Q: The target is a GP-PDE domain-containing protein from Pseudoleptotrichia goodfellowii.

Target sequence: MIEVDVIKSTDGIYYAFHYGNEKRLLDRDKNIKEMPSEEIEEKEYINSIGERTGYKVERLDSILKYFEGKDVLINIDRAWEYFEELLTFFDKYNVKKQLVIKSSPKKEFLDIFEKHNVKYMYMLIVKDKKEIETALEYNNVNIVGFEIIAKDEKDDFFDDGFIKEI

Starting binder: EPNLFPVKNISESFEFEGKKKFRGKDVDVYINVFKDDEGELRIVILFLDEEKAEFFEKAKNLKL

Structure prediction before any mutation:
């Protein structure tokens, strides 16, 4: 499974980039959210010693076209602010069996997934068991798993025999 | 071919895809265990089995 962090340009183009890493990865003080697509597409990634790599920030549509129909899961991260528009965007590609979209299980997000016709795989980002219980009350959301954030191996999540079986 | 560098900023410490027994039943799973940028432990569990709806119903009753 590969992970793709989503960000949207000022002119509405989706890119694979982790918000807040612009200085470390692009040597840029400006957030990608504040750039038009023309500006983003001029940038090159830098390596750990500050050298230009020749690699650029990739458009989300290019990534989807490349992996469409391949035997790979695509984990969509940091996309929750775009969910209402983004699910319709995904409908343009044959990726229903490949996308695993994640967020904390807020009502606003669960309602969007419940309303959307295509039932993309949804993964819960959770810190406690109660968040899982609340989300599982939704019957028409394709919940396929979770990402548990634990302090360490002694976290309360591991007191449940179910999680310990994992 | 799209450039995915750097698509993932998190070190992977464990990754598994295959069958695991849950309550005597084999379930297709994906598991990834890693530390995030803040040093917290993250555990990703995906249930890839067609019977996941039944499994989640049982999990509701057991309070995951």
């Amino acid at each position: 499974m590969i992970e793709v962090d989503v960000i949207k340009s000022t002119d509405g183009i989706y890119y694979a980039f982790h918000y807040g890493n612009e200085k470390r990865l692009l040597d840029r003080d400006k957030n990608i959210k504040e750039m038009p697509s023309e500006e983003i597409e001029e940038k090159e990634y830098i390596n750990s010693i500050g050298e230009r790599t020749g690699y650029k920030v990739e458009r989300l549509d290019s990534i989807l076209k490349y992996f469409e129909g391949k035997d790979v899961l695509i984990n969509i991260d940091r996309a929750w602010e775009y969910f209402e528009e983004l699910l319709t965007f995904f409908d343009k590609y044959n990726v229903k069996k490949q996308l695993v979209i994640k967020s904390s299980p807020k009502k606003e997000f669960l309602d969007i997934f419940e309303k959307h016709n295509v039932k993309y795989m949804y993964m819960l980002i959770v810190k406690d068991k109660k968040e899982i219980e609340t989300a599982l009350e939704y019957n028409n959301v394709n919940i396929v798993g979770f990402e548990i954030i634990a302090k360490d191996e002694k976290d309360d999540f591991f007191d449940d025999g179910f999680i310990k079986e994992i | 071919e799209p450039n995915l560098f750097p698509v993932k900023n998190i070190s992977e410490s464990f990754e598994f895809e295959g069958k695991k027994k849950f309550r005597g039943k084999d379930v297709d799973v994906y598991i990834n265990v890693f530390k995030d940028d803040e040093g917290e432990l993250r555990i990703v569990i995906l249930f890839l089995d067609e019977e996941k709806a039944e499994f989640f119903e049982k999990a509701k009753n057991l309070k995951l």

A: All structures and outcomes here are computed predictions, with no binding measurements behind them.

Q: What does mutating the binder from L to I at position 48 do?

A: It is predicted to be neutral, so the starting binder remains the current lead. L48, in the third strand, only grazes target L73, and isoleucine finds no lasting contact. Elsewhere, binder I45 gains target F162 while binder V7 loses target V4.

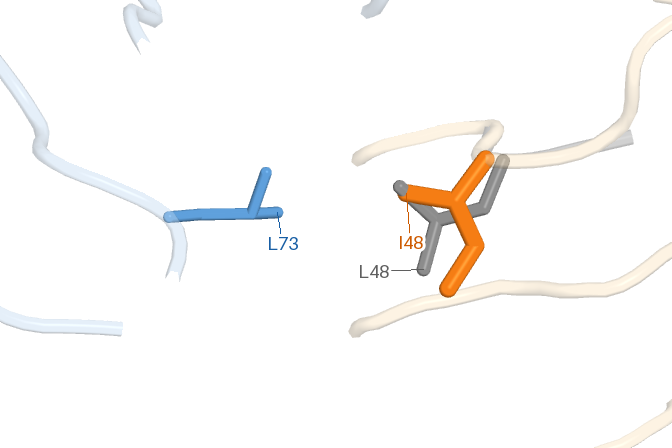
L to I at position 48 beside target L73, with the old side chain gray, the new one orange and target residues blue. Here and below, any dashes link polar atoms that lie close in one sampled model; some don't hold up in repeat predictions, and the text doesn't count them.

Q: What about L to F at position 4?

A: Computed binding is about the same, and the mutation is not kept. In the binder's N-terminal loop, L4 rests against target I63 and F67. Phenylalanine holds neither, the pose shifts, and binder I10 picks up target E153, which may offset the loss.

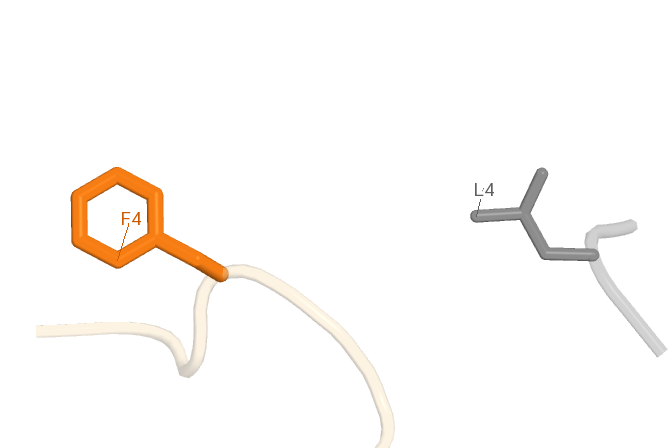
L to F at position 4, with the old binder overlaid on the new pose and no target residue near enough to draw.

Q: And F to D at position 5?

A: This is also predicted to be neutral, leaving the current lead in place. It swaps a loop ring lying against target Y45 for a small acid. The design cannot be placed reliably, so contacts do not explain the tolerance.

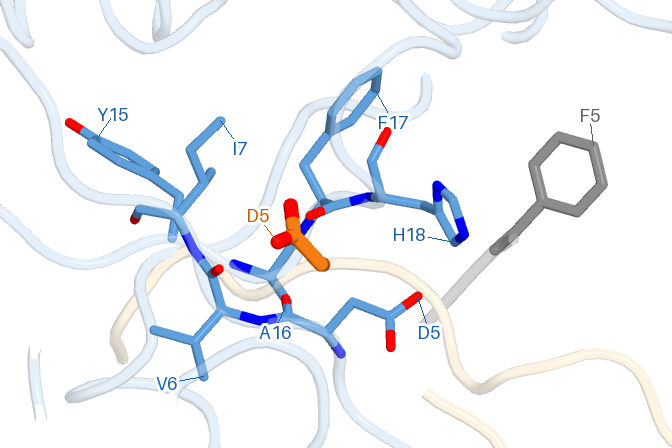
F to D at position 5, overlaid on the earlier pose near target Y15, A16, F17 and H18.

Q: How does a design fare with E to D at position 1, K to R at position 8, F to W at position 47 and F to L at position 55?

A: Predicted binding is weaker, and all four are dropped. In the current lead, E1 hydrogen bonds to target Y66, K8 brushes target E3, and F47 and F55 both meet target F162. The new pose is uncertain, and no single mutation can be blamed.

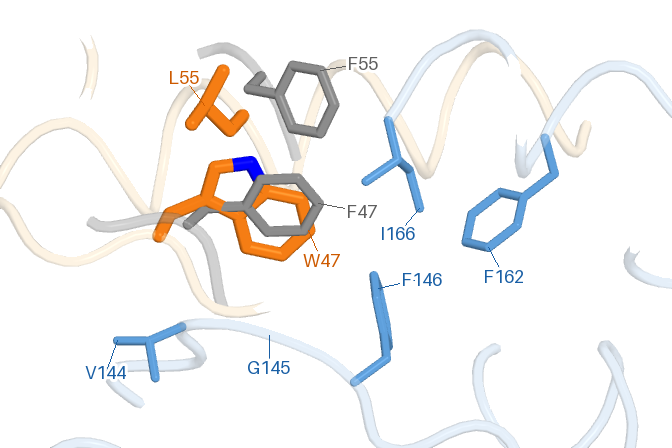
F to W at position 47 and F to L at position 55, with target V144, G145, F146 and F162.

Q: What happens with P to N at position 2?

A: Computed binding goes down, so proline stays. It sits against target E58, I63 and Y66. A flexible, polar asparagine may suit that partly hydrophobic patch less well, though there is no dependable pose to confirm this.

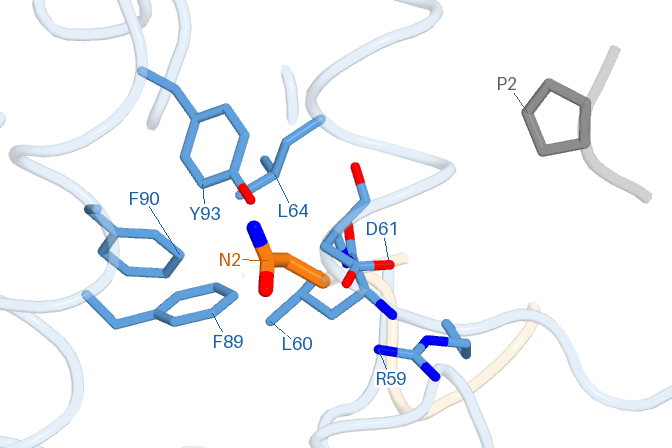
P to N at position 2, superimposed on the earlier pose near target R59, L60, D61 and L64.

Q: Take F to K at position 5, E to P at position 12, E to D at position 38 and F to M at position 55.

A: Together they are predicted to be neutral, and none is retained. Binder positions 5 and 55 give up target Y45 and F162 respectively, while 12 and 38 have no stable partner before or after. Those two aromatic contacts appear dispensable in this design.

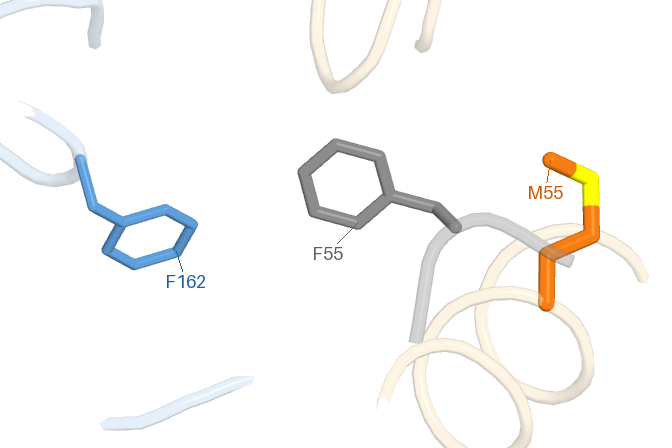
F to M at position 55, beside target F162.

Q: How about P to M at position 2?

A: Predicted binding holds level, and the current lead stands. Methionine's placement is unresolved. Since asparagine is deleterious here, the patch around target I63 and Y66 may prefer a nonpolar partner without strictly needing proline.

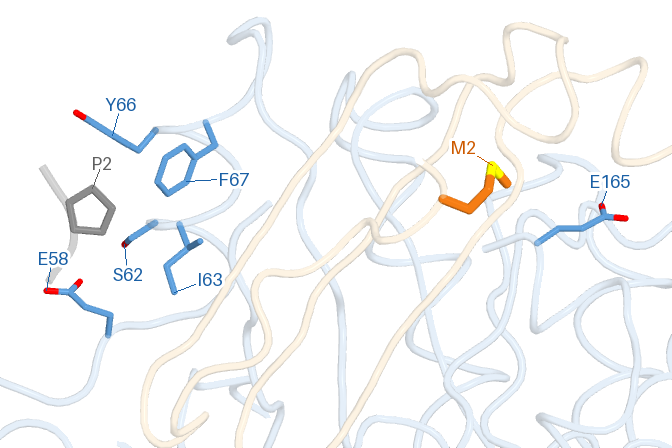
P to M at position 2, overlaid on the earlier pose with target E58, S62, I63 and Y66.

Q: What does E to Q at position 40 do?

A: The modelled interface improves, and this design becomes the current lead. Glutamine keeps the third strand's contact with target I149 and adds a hydrogen bond to the backbone of target A150. Its amide can donate a hydrogen bond where glutamate cannot, a plausible reason for the gain. The pose also shifts, however, shedding some N-terminal loop contacts.

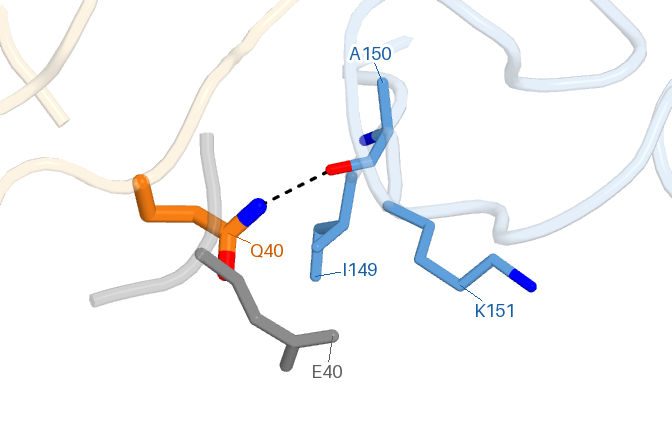
E to Q at position 40, with target I149, A150 and K151.

Q: And K to W at position 21?

A: That is predicted to impair binding, so lysine remains. K21, in the first strand, only skims target F162. The tryptophan design has no trustworthy pose, leaving the cause unclear.

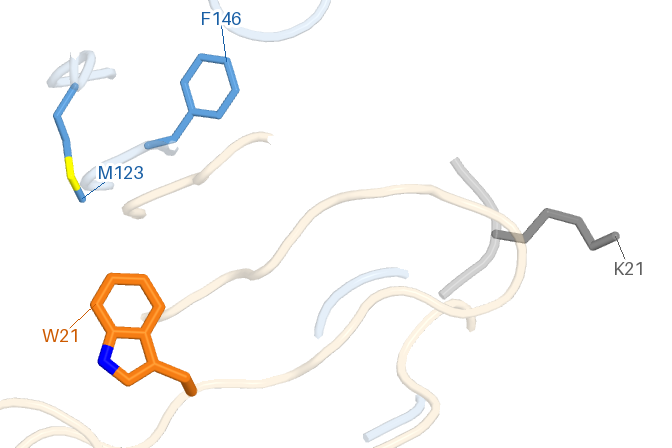
K to W at position 21, superimposed on the earlier pose near target M123 and F146.

Q: What comes of L to Y at position 4, K to L at position 21, L to Y at position 46 and L to S at position 62?

A: The modelled interface deteriorates, and the set is discarded. Binder L4 and K21 make little contact beforehand, but L46 leans on target M123, and L62 on target M1 and N75. Disturbing these last two leucines could matter, although neither mutation is isolated and the new arrangement is uncertain.

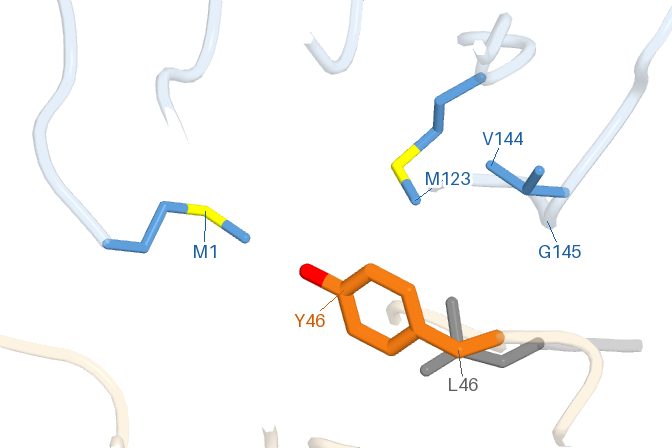
L to Y at position 46, among target M1, M123, V144 and G145.

Q: What about K to A at position 58?

A: It is predicted to be neutral and is not carried forward. The binder's helix loses a salt bridge to target D71 and contact with target L73, and alanine just brushes target F162. In the shifted pose, binder F56 reaches target V144 and F146, perhaps compensating.

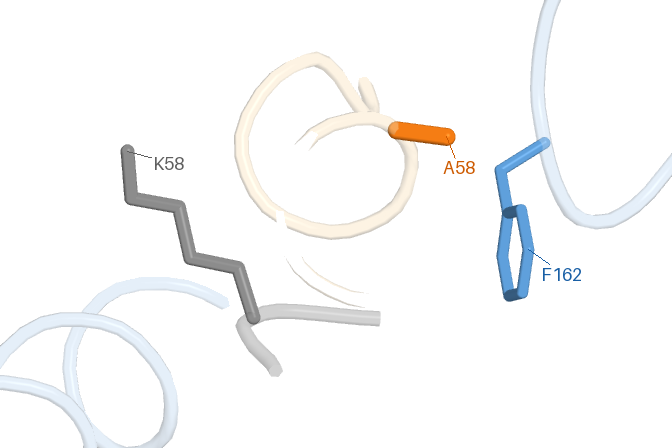
K to A at position 58 near target F162, with the old binder overlaid on the new pose.

Q: How does F to R at position 5 fare?

A: Predicted binding is weaker, so phenylalanine stays. In the current lead it lies against target I163, and arginine's position cannot be resolved. Aspartate and lysine are tolerated in the earlier designs, so any penalty for charge here seems to depend on the pose or the particular side chain.

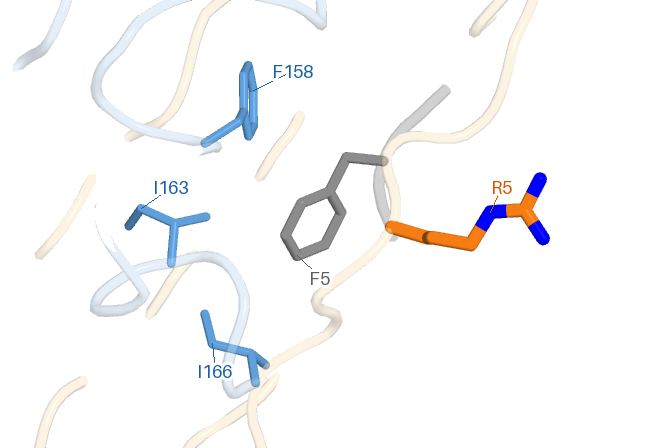
F to R at position 5, overlaid on the earlier pose with target F158, I163 and I166.

Q: And P to M at position 6?

A: Computed binding goes up sharply, making this the current lead. Proline has no consistent partner in the preceding lead, whereas methionine nestles among target A16, F17, L25 and Y45. Its long, flexible side chain probably fits that hydrophobic patch better. The pose changes too, with binder N3 hydrogen bonding to target E58 and the backbone of target K56, so the gain may be shared along the loop.

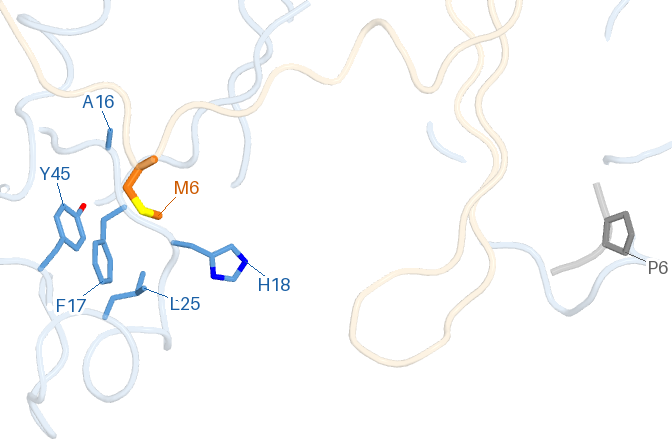
P to M at position 6 among target A16, F17, L25 and Y45, with the old binder overlaid on the new pose.

Q: What happens with I to H at position 10, I to K at position 31, E to A at position 51 and F to L at position 56?

A: The combination is predicted to be beneficial, and all four join the current lead. Binder H10 keeps the backbone hydrogen bond to target M1. Position 31 trades contact with target I163 for a salt bridge to target D156, while position 51 loses its bridge to target K97. Binder L56 still meets target M1 but no longer L73. The new charge pair may help, but the credit cannot be divided.

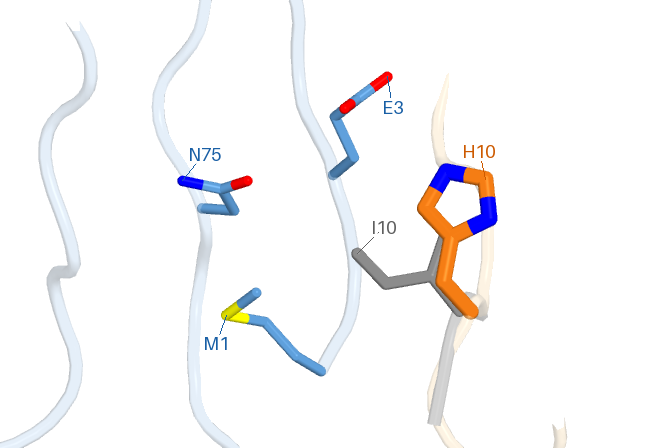
I to H at position 10, with target M1, E3 and N75.

Q: Consider L to I at position 4, F to L at position 22, F to L at position 34 and V to S at position 44.

A: Predicted binding is far weaker, and none is kept. Binder I4 preserves contact with target Y66 and F67, and position 34 is marginal either way. However, position 22 loses target L136 and F146, serine at 44 only grazes target M123 and E147, and binder M6 slips off target A16 and F17. The combined loss of hydrophobic packing is a likely cause.

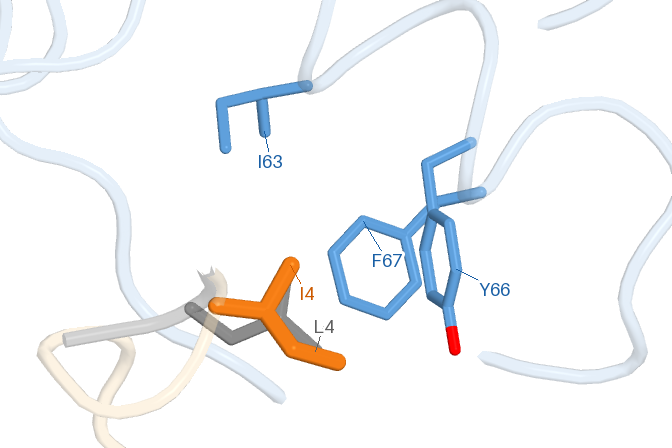
L to I at position 4, beside target I63, Y66 and F67.

Q: How about N to M at position 3, F to Y at position 22, R to P at position 42 and L to Y at position 48?

A: This design is predicted to be strongly deleterious and is set aside. It removes the side chains through which N3 hydrogen bonds to target E58 and R42 pairs with target E147. It also alters the partners of target F146 and L73, and proline may distort the third strand. Without a reliable pose, these explanations remain tentative.

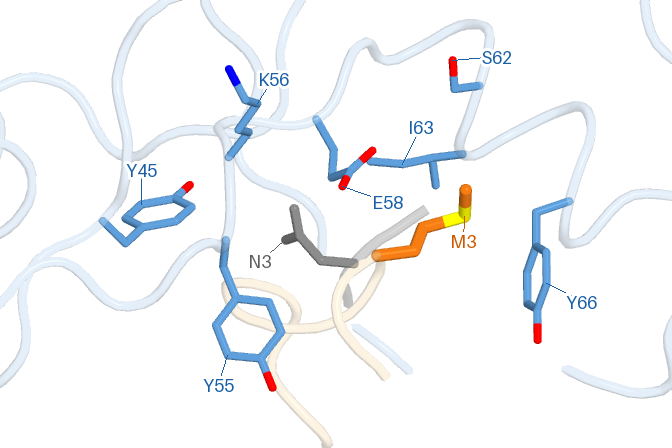
N to M at position 3, near target Y55, K56 and E58.

Q: What does L to V at position 46 do?

A: Computed binding hardly moves, and leucine is retained. L46 rests on target M1, while the shorter valine only skims target M1, M123, V144 and G145. Close packing at this strand position seems to add little.

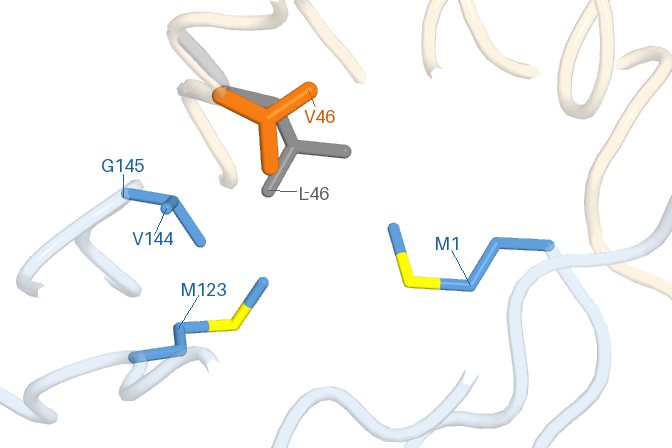
L to V at position 46, with target M1, M123, V144 and G145.

Q: And E to R at position 1, N to D at position 3, M to T at position 6 and F to M at position 47?

A: The net effect is predicted to be neutral, so the current lead stands. Binder R1 adds a hydrogen bond to target Y66, D3 puts a like charge near target E58, and M47 keeps the backbone bond to target V144. Of methionine's partners at position 6, threonine holds only target Y45. Gains elsewhere, including a salt bridge from binder K20 to target E165, may balance the losses.

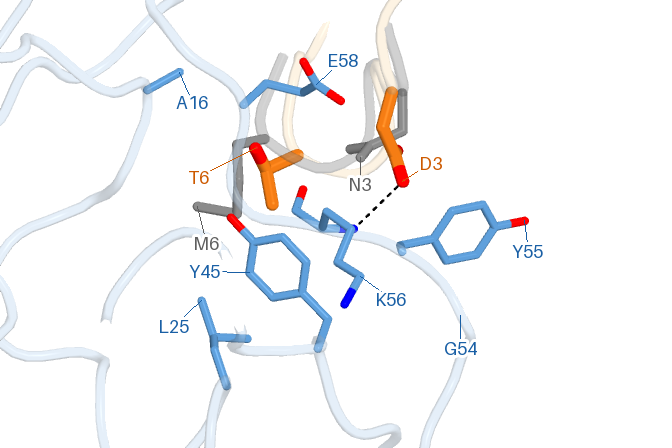
N to D at position 3 and M to T at position 6, with target A16, L25, Y45, K56 and E58.

Q: What about L to I at position 62?

A: Predicted binding is essentially unchanged, and the mutation is not adopted. Leucine in this loop lightly touches target I2, F67 and V72. Isoleucine settles against target V72, but binder L64 loses target F67, apparently an even trade.

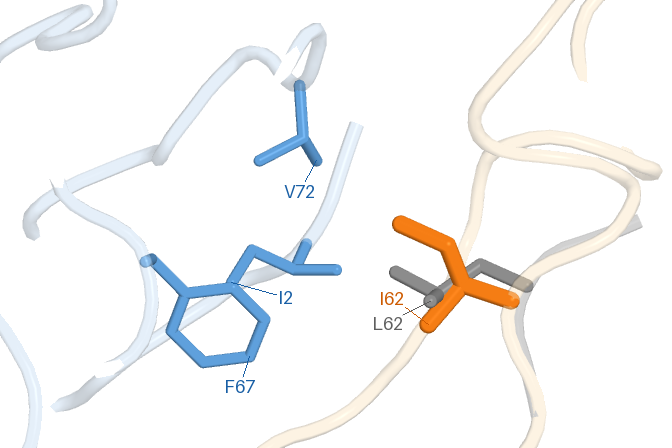
L to I at position 62, near target I2, F67 and V72.

Q: Which design comes out best overall?

A: It is the one carrying P to M at position 6, I to H at position 10, I to K at position 31, E to Q at position 40, E to A at position 51 and F to L at position 56. Its predicted binding is far stronger than the starting binder's, and its interface is modelled with confidence.

Final binder: EPNLFMVKNHSESFEFEGKKKFRGKDVDVYKNVFKDDEGQLRIVILFLDEAKAEFLEKAKNLKL

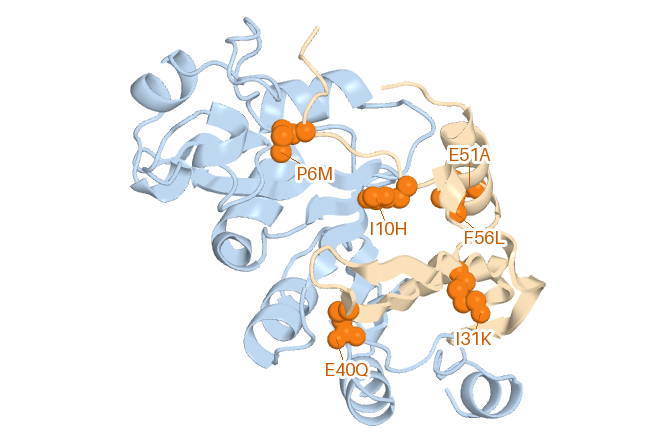
The whole final complex, with the target pale blue, the binder pale orange and the mutated side chains as orange spheres.

Q: What does this target want from a binder?

A: The predictions favor two main anchors. One is a strand whose backbone, at binder positions 41, 43, 45 and 47, pairs with target A150, I148, F146 and V144. Along it, they favor an amide at 40, and the best design keeps arginine at 42 against target E147 and a nonpolar valine at 44.

The other is the N-terminal loop, with a nonpolar residue at 2, a hydrogen-bonding one at 3 and methionine at 6 reaching target A16, F17, L25 and Y45. Methionine gives the largest predicted gain from a single mutation, although threonine is tolerated alongside other changes. Binder F22 on target L136 and F146, and binder K31 opposite target D156, also look useful, on evidence from combined mutations only.

The predictions disfavor asparagine at 2, arginine at 5 and tryptophan at 21, each in the design where it appears. More tentatively, they argue against proline in the pairing strand and against trimming the hydrophobic side chains at 22 and 44 together. Conservative swaps at 46, 48 and 62 make little predicted difference.